# Binding the strands of a maltogenic amylase C-terminal domain

How can a small protein satisfy exposed backbone, cover nonpolar side chains and accommodate charges, all at one site? That is the problem posed by this target, a maltogenic amylase C-terminal domain-containing protein from a Gemmatimonadota bacterium. All structures and binding effects here, however plausible, come from computation rather than measurement.

The target sequence: MAYLRQAGEQTVLVLANLGDRRLSRVRLSSEESVLPAGRYAARSLLGGRSPAALRVDAGGRISGWVPLPALEPFETHIIELPTTR

The starting minibinder, 92 residues long: QRRRRRVLATNRALIVTGPDGRPISPDEEAAGYANEPPPPVRPFRLPEPVIVDDLSDPRAILEDEIEIIEENEFGPRALRAARRLLRELDRQ

In silico complex, binder last:
Amino acid sequence: MAYLRQAGEQTVLVLANLGDRRLSRVRLSSEESVLPAGRYAARSLLGGRSPAALRVDAGGRISGWVPLPALEPFETHIIELPTTR
Amino acid sequence: QRRRRRVLATNRALIVTGPDGRPISPDEEAAGYANEPPPPVRPFRLPEPVIVDDLSDPRAILEDEIEIIEENEFGPRALRAARRLLRELDRQ
């Protein structure tokens, strides 16, 4: 399960493995423009692991982002995407 | 208080793709993890837009996750795990 919570310029990712199987190299993509193009230093608010930085493409979309190398069973991460510089 | 920012939080699902390059649907996630036949296919539900004081409050987010698990029937193991996380967040 993965979805964005957005308000104004603030964006938070909720990422959870709601099953009993480890998921390796989970890739996240958006169908629509969700953020201004640029690079975002993701910060973990829950889950304790440092997420990979996000690149948002020129169209404002997330394309194949791997925030973490794996999701353990029933693991939840809350990841803040800070306002662009 | 007048200084609190109140904002309308909206939710937008992302496409989740597994290691084989195929999208992972909510039904596949539930079926692969529950040890039981999946429930009938239903649209994945996210929380309705709501006015919040803090978009990033982990407690509110976990409460929404529990509702998502219940509404989409992800099963009792997922529900128990989310509730455990919420309790862990609340410990002294």

The binder's first strand forms backbone hydrogen bonds with target A2, L4 and Q6 on one side and R27 and S29 on the other. Its loops and two helices cover the neighboring surface. Mutations always refer to the binder, and each variant is compared with the baseline, the best design so far.

## The first helix and the binding strand

What happens with E65A and I68P, both in the first helix? Predicted affinity falls. E65 lay against target M1 and hydrogen-bonded to T76, while I68 covered M1 and Y3. Alanine only grazes the target, and proline makes no lasting contact. Proline also tends to disrupt helices, but either mutation could be responsible.

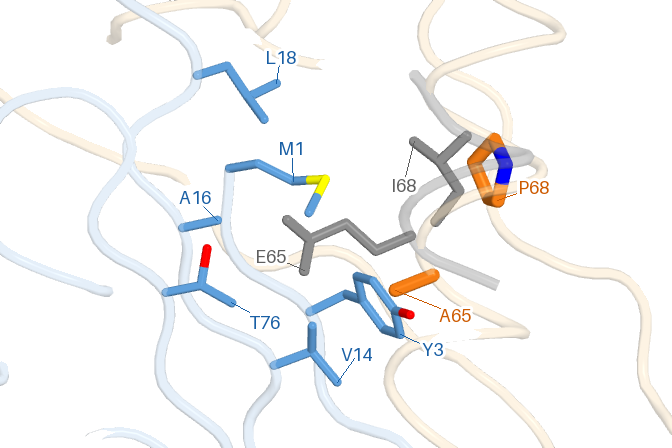
E65A and I68P near target M1, Y3 and T76, with old side chains gray, new ones orange and target residues blue. Throughout, dashed lines are the polar contacts of just the one model drawn; the discussion ignores those that don't recur across predictions.

How about V7Q in the strand, with N35Q in a loop? Predicted affinity holds steady. Glutamine rests on target A7 as valine did, and position 35 has no persistent contact in either form.

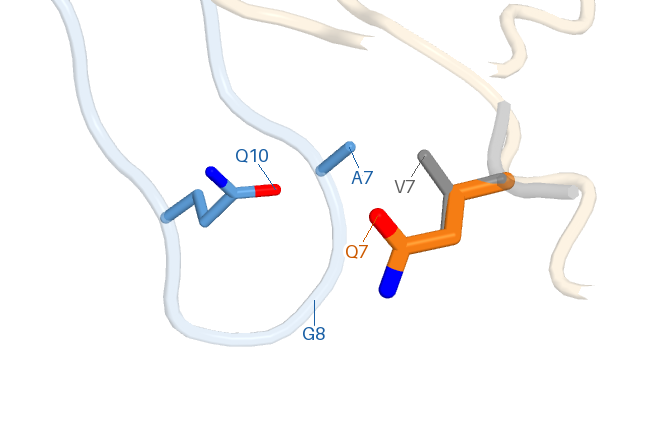
V7Q beside target A7, G8 and Q10.

What follows from L14K in the strand and I24L in a loop? The variant is predicted to bind more weakly. L14 sat among target A2, L4, L28 and S30. Lysine loses that packing and the backbone bond to A2, and the binder shifts, probably because a charge suits this largely nonpolar pocket poorly. Position 24 merely skims the target before and after.

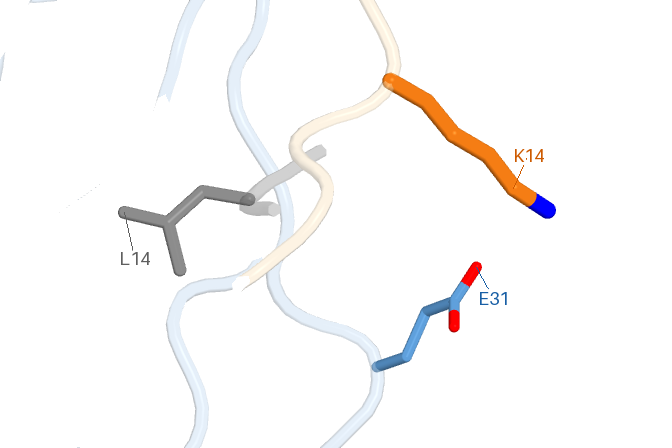
L14K near target E31, with the old binder laid onto the new pose.

And V16S, further along the strand, with the loop mutation F44Y? The pair is predicted to be tolerated. Small, polar serine gives up valine's packing on target A2 and L28, while tyrosine keeps phenylalanine's contact with M1. Valine's contribution appears dispensable here.

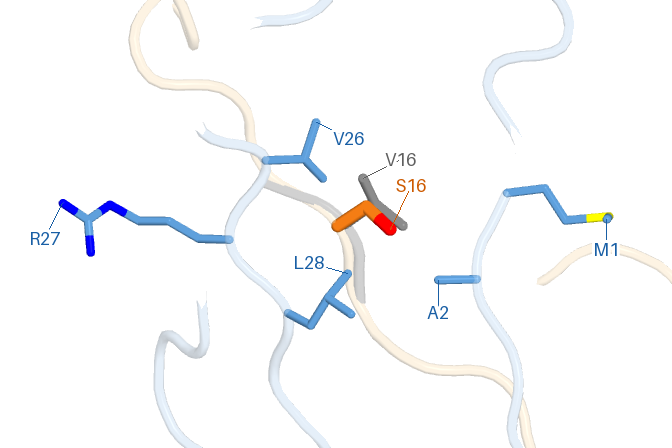
V16S near target A2, V26, R27 and L28.

What does A13P do in mid-strand? The calculation shows no real preference. Both residues just brush target A2 and Y3, and binder R12 gains a hydrogen bond to target Q6. Proline has no backbone NH to donate, but this position was not using one to bind the target.

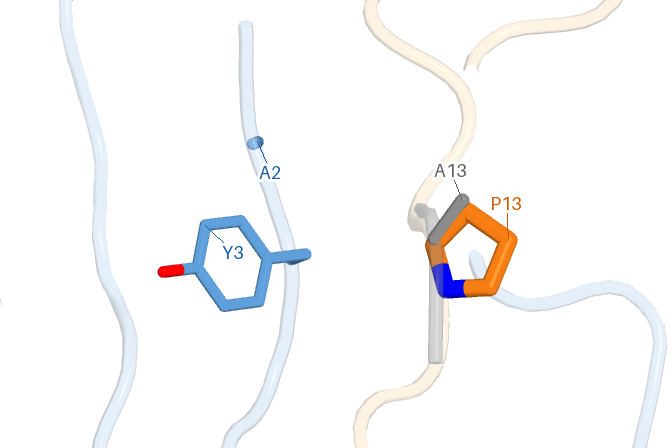
A13P beside target A2 and Y3.

## The loops and the strand's side chains

Where do the loop mutations E29Q and F74R lead? They are disfavored by the calculation. E29 hydrogen-bonded to the backbone of target M1 and L18 and leaned on L18, contacts that neutral glutamine fails to keep. Arginine still touches L18, though it may cover a leucine less well than phenylalanine does. The two effects cannot be separated.

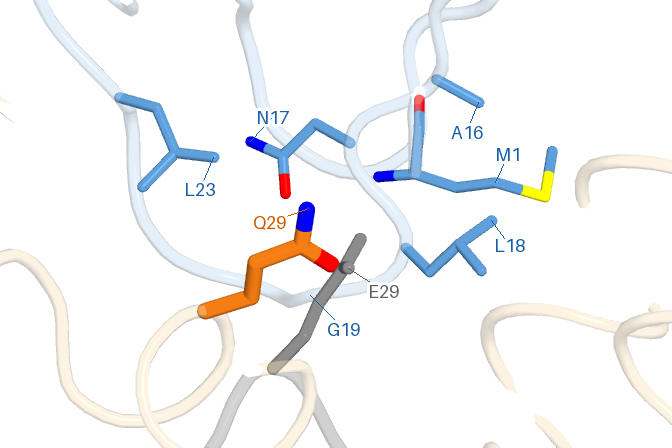
E29Q near target M1, A16, L18 and G19.

What if the strand takes A9W and V16M? Predicted binding is essentially unchanged. Tryptophan reaches target R5 and A7, and methionine adds M1 and V26 to valine's contacts with A2 and L28. Meanwhile, binder I15 loses its packing on target S29, and binder L55 on target V12, so gains and losses may cancel.

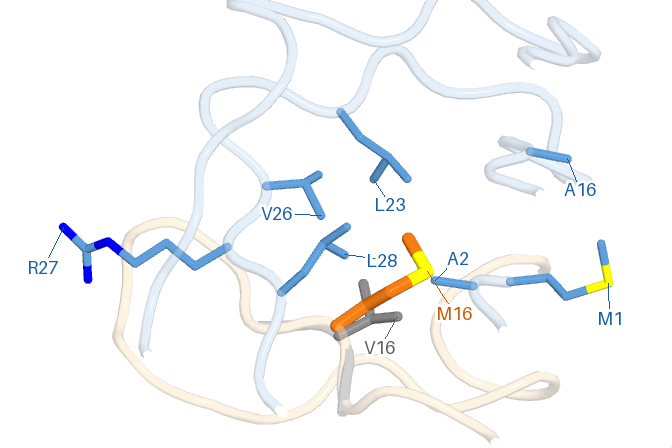
V16M among target M1, A2, V26 and L28.

How do P19Q and E29N fare in the loop after the strand? Predicted affinity rises, and this variant becomes the baseline. Glutamine settles against target R25, whereas proline hardly reached the target. Asparagine gives up glutamate's backbone bonds and lies loosely near target D20 and R21, while binder P26 gains a backbone bond to target L18 and D27 packs against that leucine. The gain may come from the loop resettling, with neither mutation individually creditable.

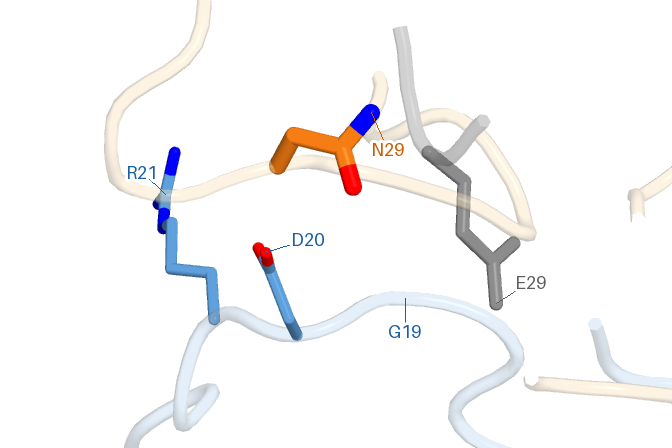
E29N near target G19, D20 and R21, with the old binder laid onto the new pose.

What about L14K on this baseline, now with S56T in a loop? The combination is predicted to be damaging. Threonine picks up target L45, but lysine again abandons the pocket and the binder moves. Binder T10 and R12 lose their backbone pairing with target Q6 and L4. Similar disruption with different companion mutations points to the lysine.

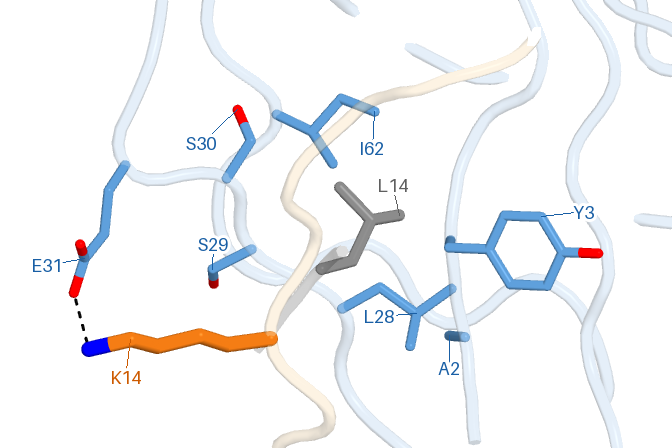
L14K with target A2, L28, S30 and I62.

What comes of I15S in the strand and E65M in the first helix? Predicted affinity stays level. Serine loses contact with target E31 but keeps the backbone bond to S29. Methionine gives up the hydrogen bond to target T76, yet covers M1, V14 and T76. Nonpolar packing may be an adequate substitute for that bond.

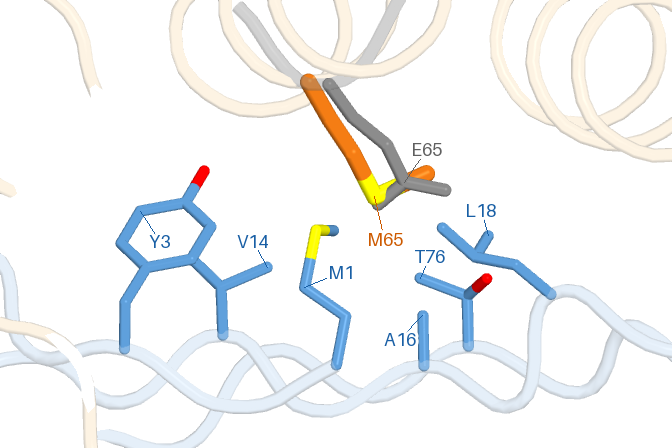
E65M among target M1, V14 and T76.

## The loop before the first helix

Does L55E alter the picture? It is predicted to be tolerated. Leucine spread over target R5, Q6, A7, Q10 and V12, with a backbone hydrogen bond to R5, whereas glutamate only grazes Q10. New hydrogen bonds from binder S56 to target Q10 may compensate.

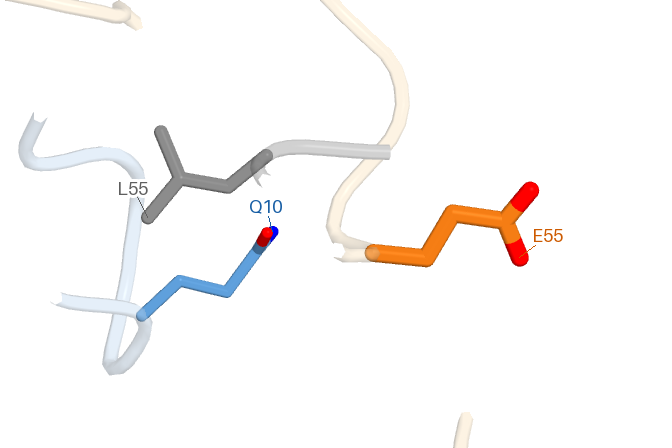
L55E near target Q10, with the old binder laid onto the new pose.

And L55M at the same spot? The calculation rates it about equal to the baseline. Methionine retains most of leucine's packing but loses target V12 and the backbone bond to R5, while binder N11 gains a hydrogen bond to that arginine. This loop seems to have several comparable ways of meeting the target.

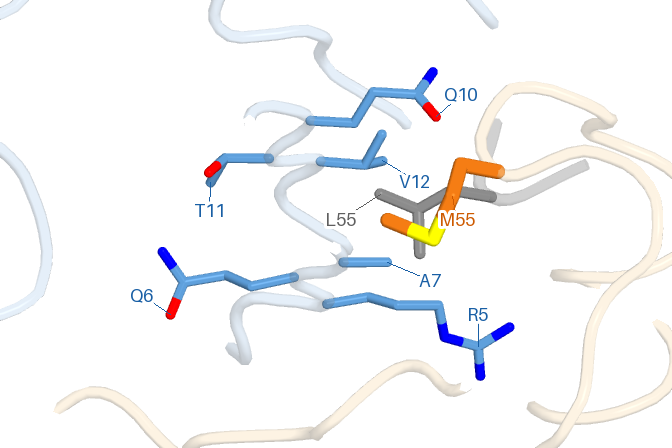
L55M beside target R5, Q6, A7 and Q10.

## The strand and its flanking contacts

What do A9L and A13R bring to the strand? The variant is predicted to bind more tightly and becomes the baseline. Leucine lies against target R5, whose side chain has a nonpolar stem, while arginine, like alanine, scarcely meets target A2 and Y3. Binder R12 gains a salt bridge to target E32 relative to the previous baseline, and F44 reaches target Y3. Tryptophan at 9 also reached R5 without a net gain, so that contact alone may not explain the result.

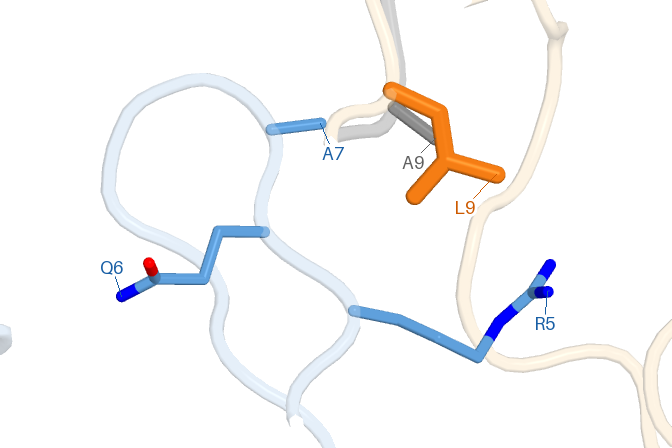
A9L beside target R5, Q6 and A7.

What is the effect of L14F, with E65Q in the first helix? Predicted affinity drops. Phenylalanine keeps the backbone bond to target A2 and additionally touches Y3, L13 and I62, but binder T10 loses its hydrogen bonds to target Q6. Glutamine leaves target M1 and T76 to hydrogen-bond with Y3. Either change could be unsettling the interface.

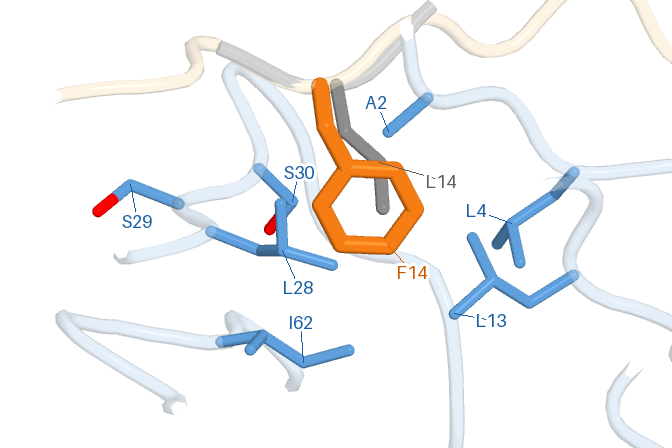
L14F among target A2, L4, L13, L28 and I62.

How does L14F behave with the helix mutation I68M instead? This pair is disfavored by the calculation too. Methionine preserves isoleucine's contacts with target M1 and Y3, and phenylalanine again touches more of the pocket. Binder V16 loses target V26, and L55 loses its backbone bond to target R5. The shared mutation suggests that the ring is too bulky, although it is never tested alone.

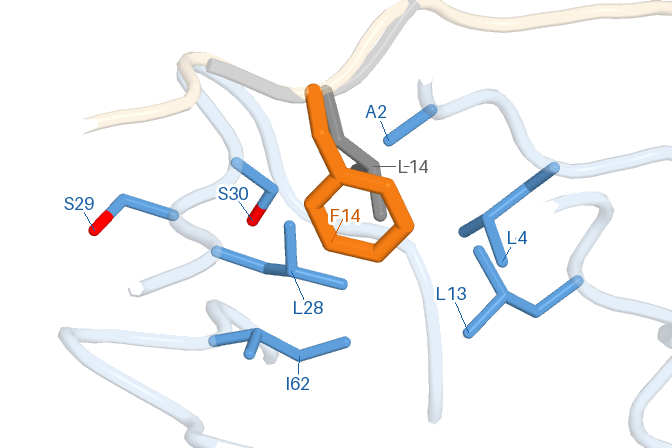
L14F with target A2, L4, L28, S30 and I62.

What about threonine in both strand and loop, I15T and N29T? Predicted binding barely moves, and neither mutation is kept. T15 loses target E31 but, like serine, maintains the backbone bond to S29, which suggests that the backbone matters most here. T29 replaces asparagine's packing on target D20 with a hydrogen bond.

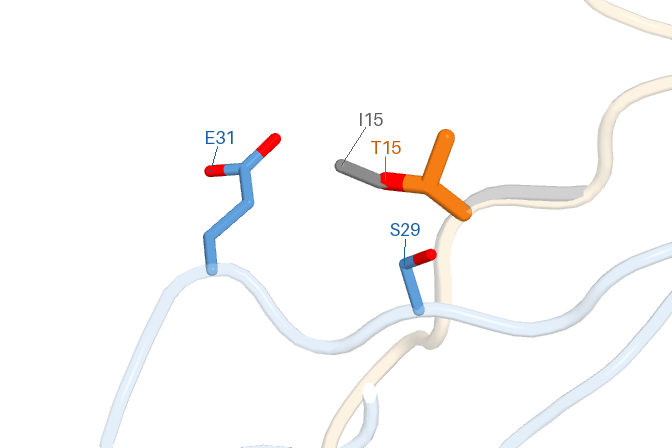
I15T beside target S29 and E31.

What happens with D27M in a loop and I61W in the first helix? Predicted affinity falls steeply. Methionine loses aspartate's contact with target L18. Tryptophan keeps target R5 and I78 but trades V14 for L45, and binder Q19 comes away from target R25. A loosened loop, an oversized ring or both could account for the loss.

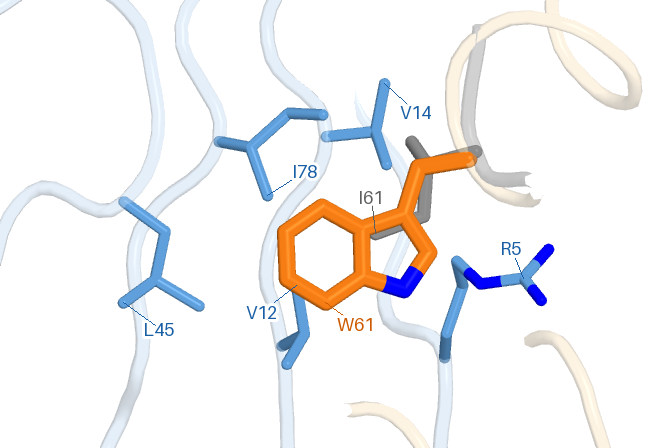
I61W among target R5, V14, L45 and I78.

What does V16M do on its own? It is predicted to be advantageous and is carried forward. Valine touches target V26 and L28 in this baseline, and the longer, flexible methionine extends to M1 and A2 as well. Since the serine variant was tolerated, filling this space looks like a bonus rather than a requirement. The earlier neutral result with methionine may reflect A9W or the different baseline.

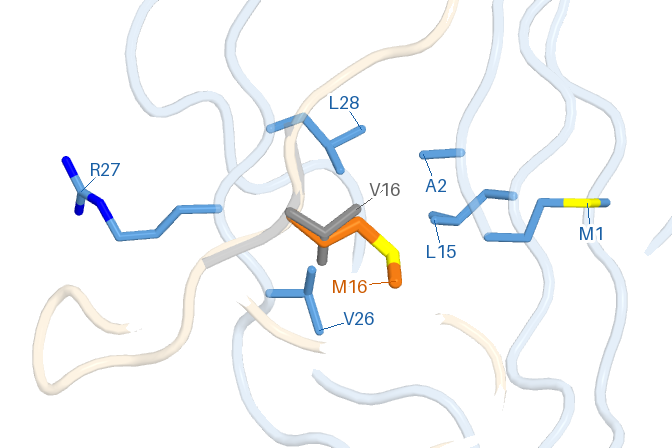
V16M among target M1, A2, V26 and L28.

## What the site asks of a binder

The best design carries A9L, A13R, V16M, P19Q and E29N. It is predicted to bind far more tightly than the starting design, with a confidently modelled interface.

Its sequence: QRRRRRVLLTNRRLIMTGQDGRPISPDENAAGYANEPPPPVRPFRLPEPVIVDDLSDPRAILEDEIEIIEENEFGPRALRAARRLLRELDRQ

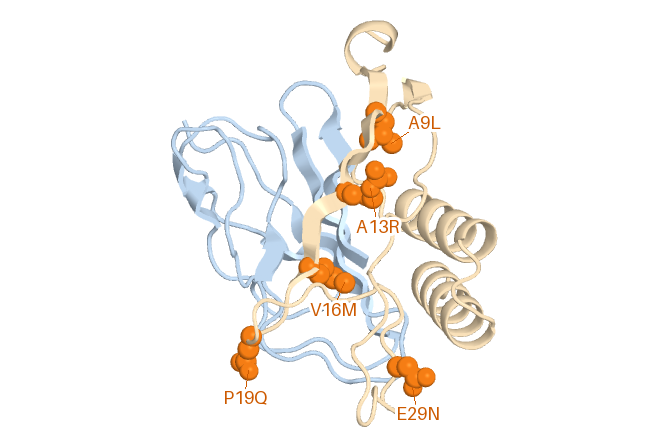
The final complex, with the target pale blue, the binder pale orange and side chains that differ from the start as orange spheres.

The predictions favor a strand that pairs with the target on both sides, through the backbones of binder positions 10, 12, 14, 15 and 17. They favor leucine at 14, in the pocket of target A2, L4 and L28, and a long nonpolar methionine at 16. They also favor L9 with R13, and Q19 with N29, though only as pairs.

Around the strand, the favored design keeps nonpolar I61 against target V14 and I78, I68 against M1 and Y3, and D27 and F74 against L18. Position 65 appears to suit a long side chain that covers target M1 and T76, either glutamate or methionine. Binder R12, D64 and R77 form salt bridges with target E32, R5 and D20, although none of these was mutated. Positions 7, 15 and 55 accept varied side chains.

The predictions argue most consistently against a charge or an aromatic ring at 14. They also disfavor E65A with I68P, E29Q with F74R and, most strongly, D27M with I61W. Across these variants, the calculation favors added packing that leaves the strand's backbone pairing intact.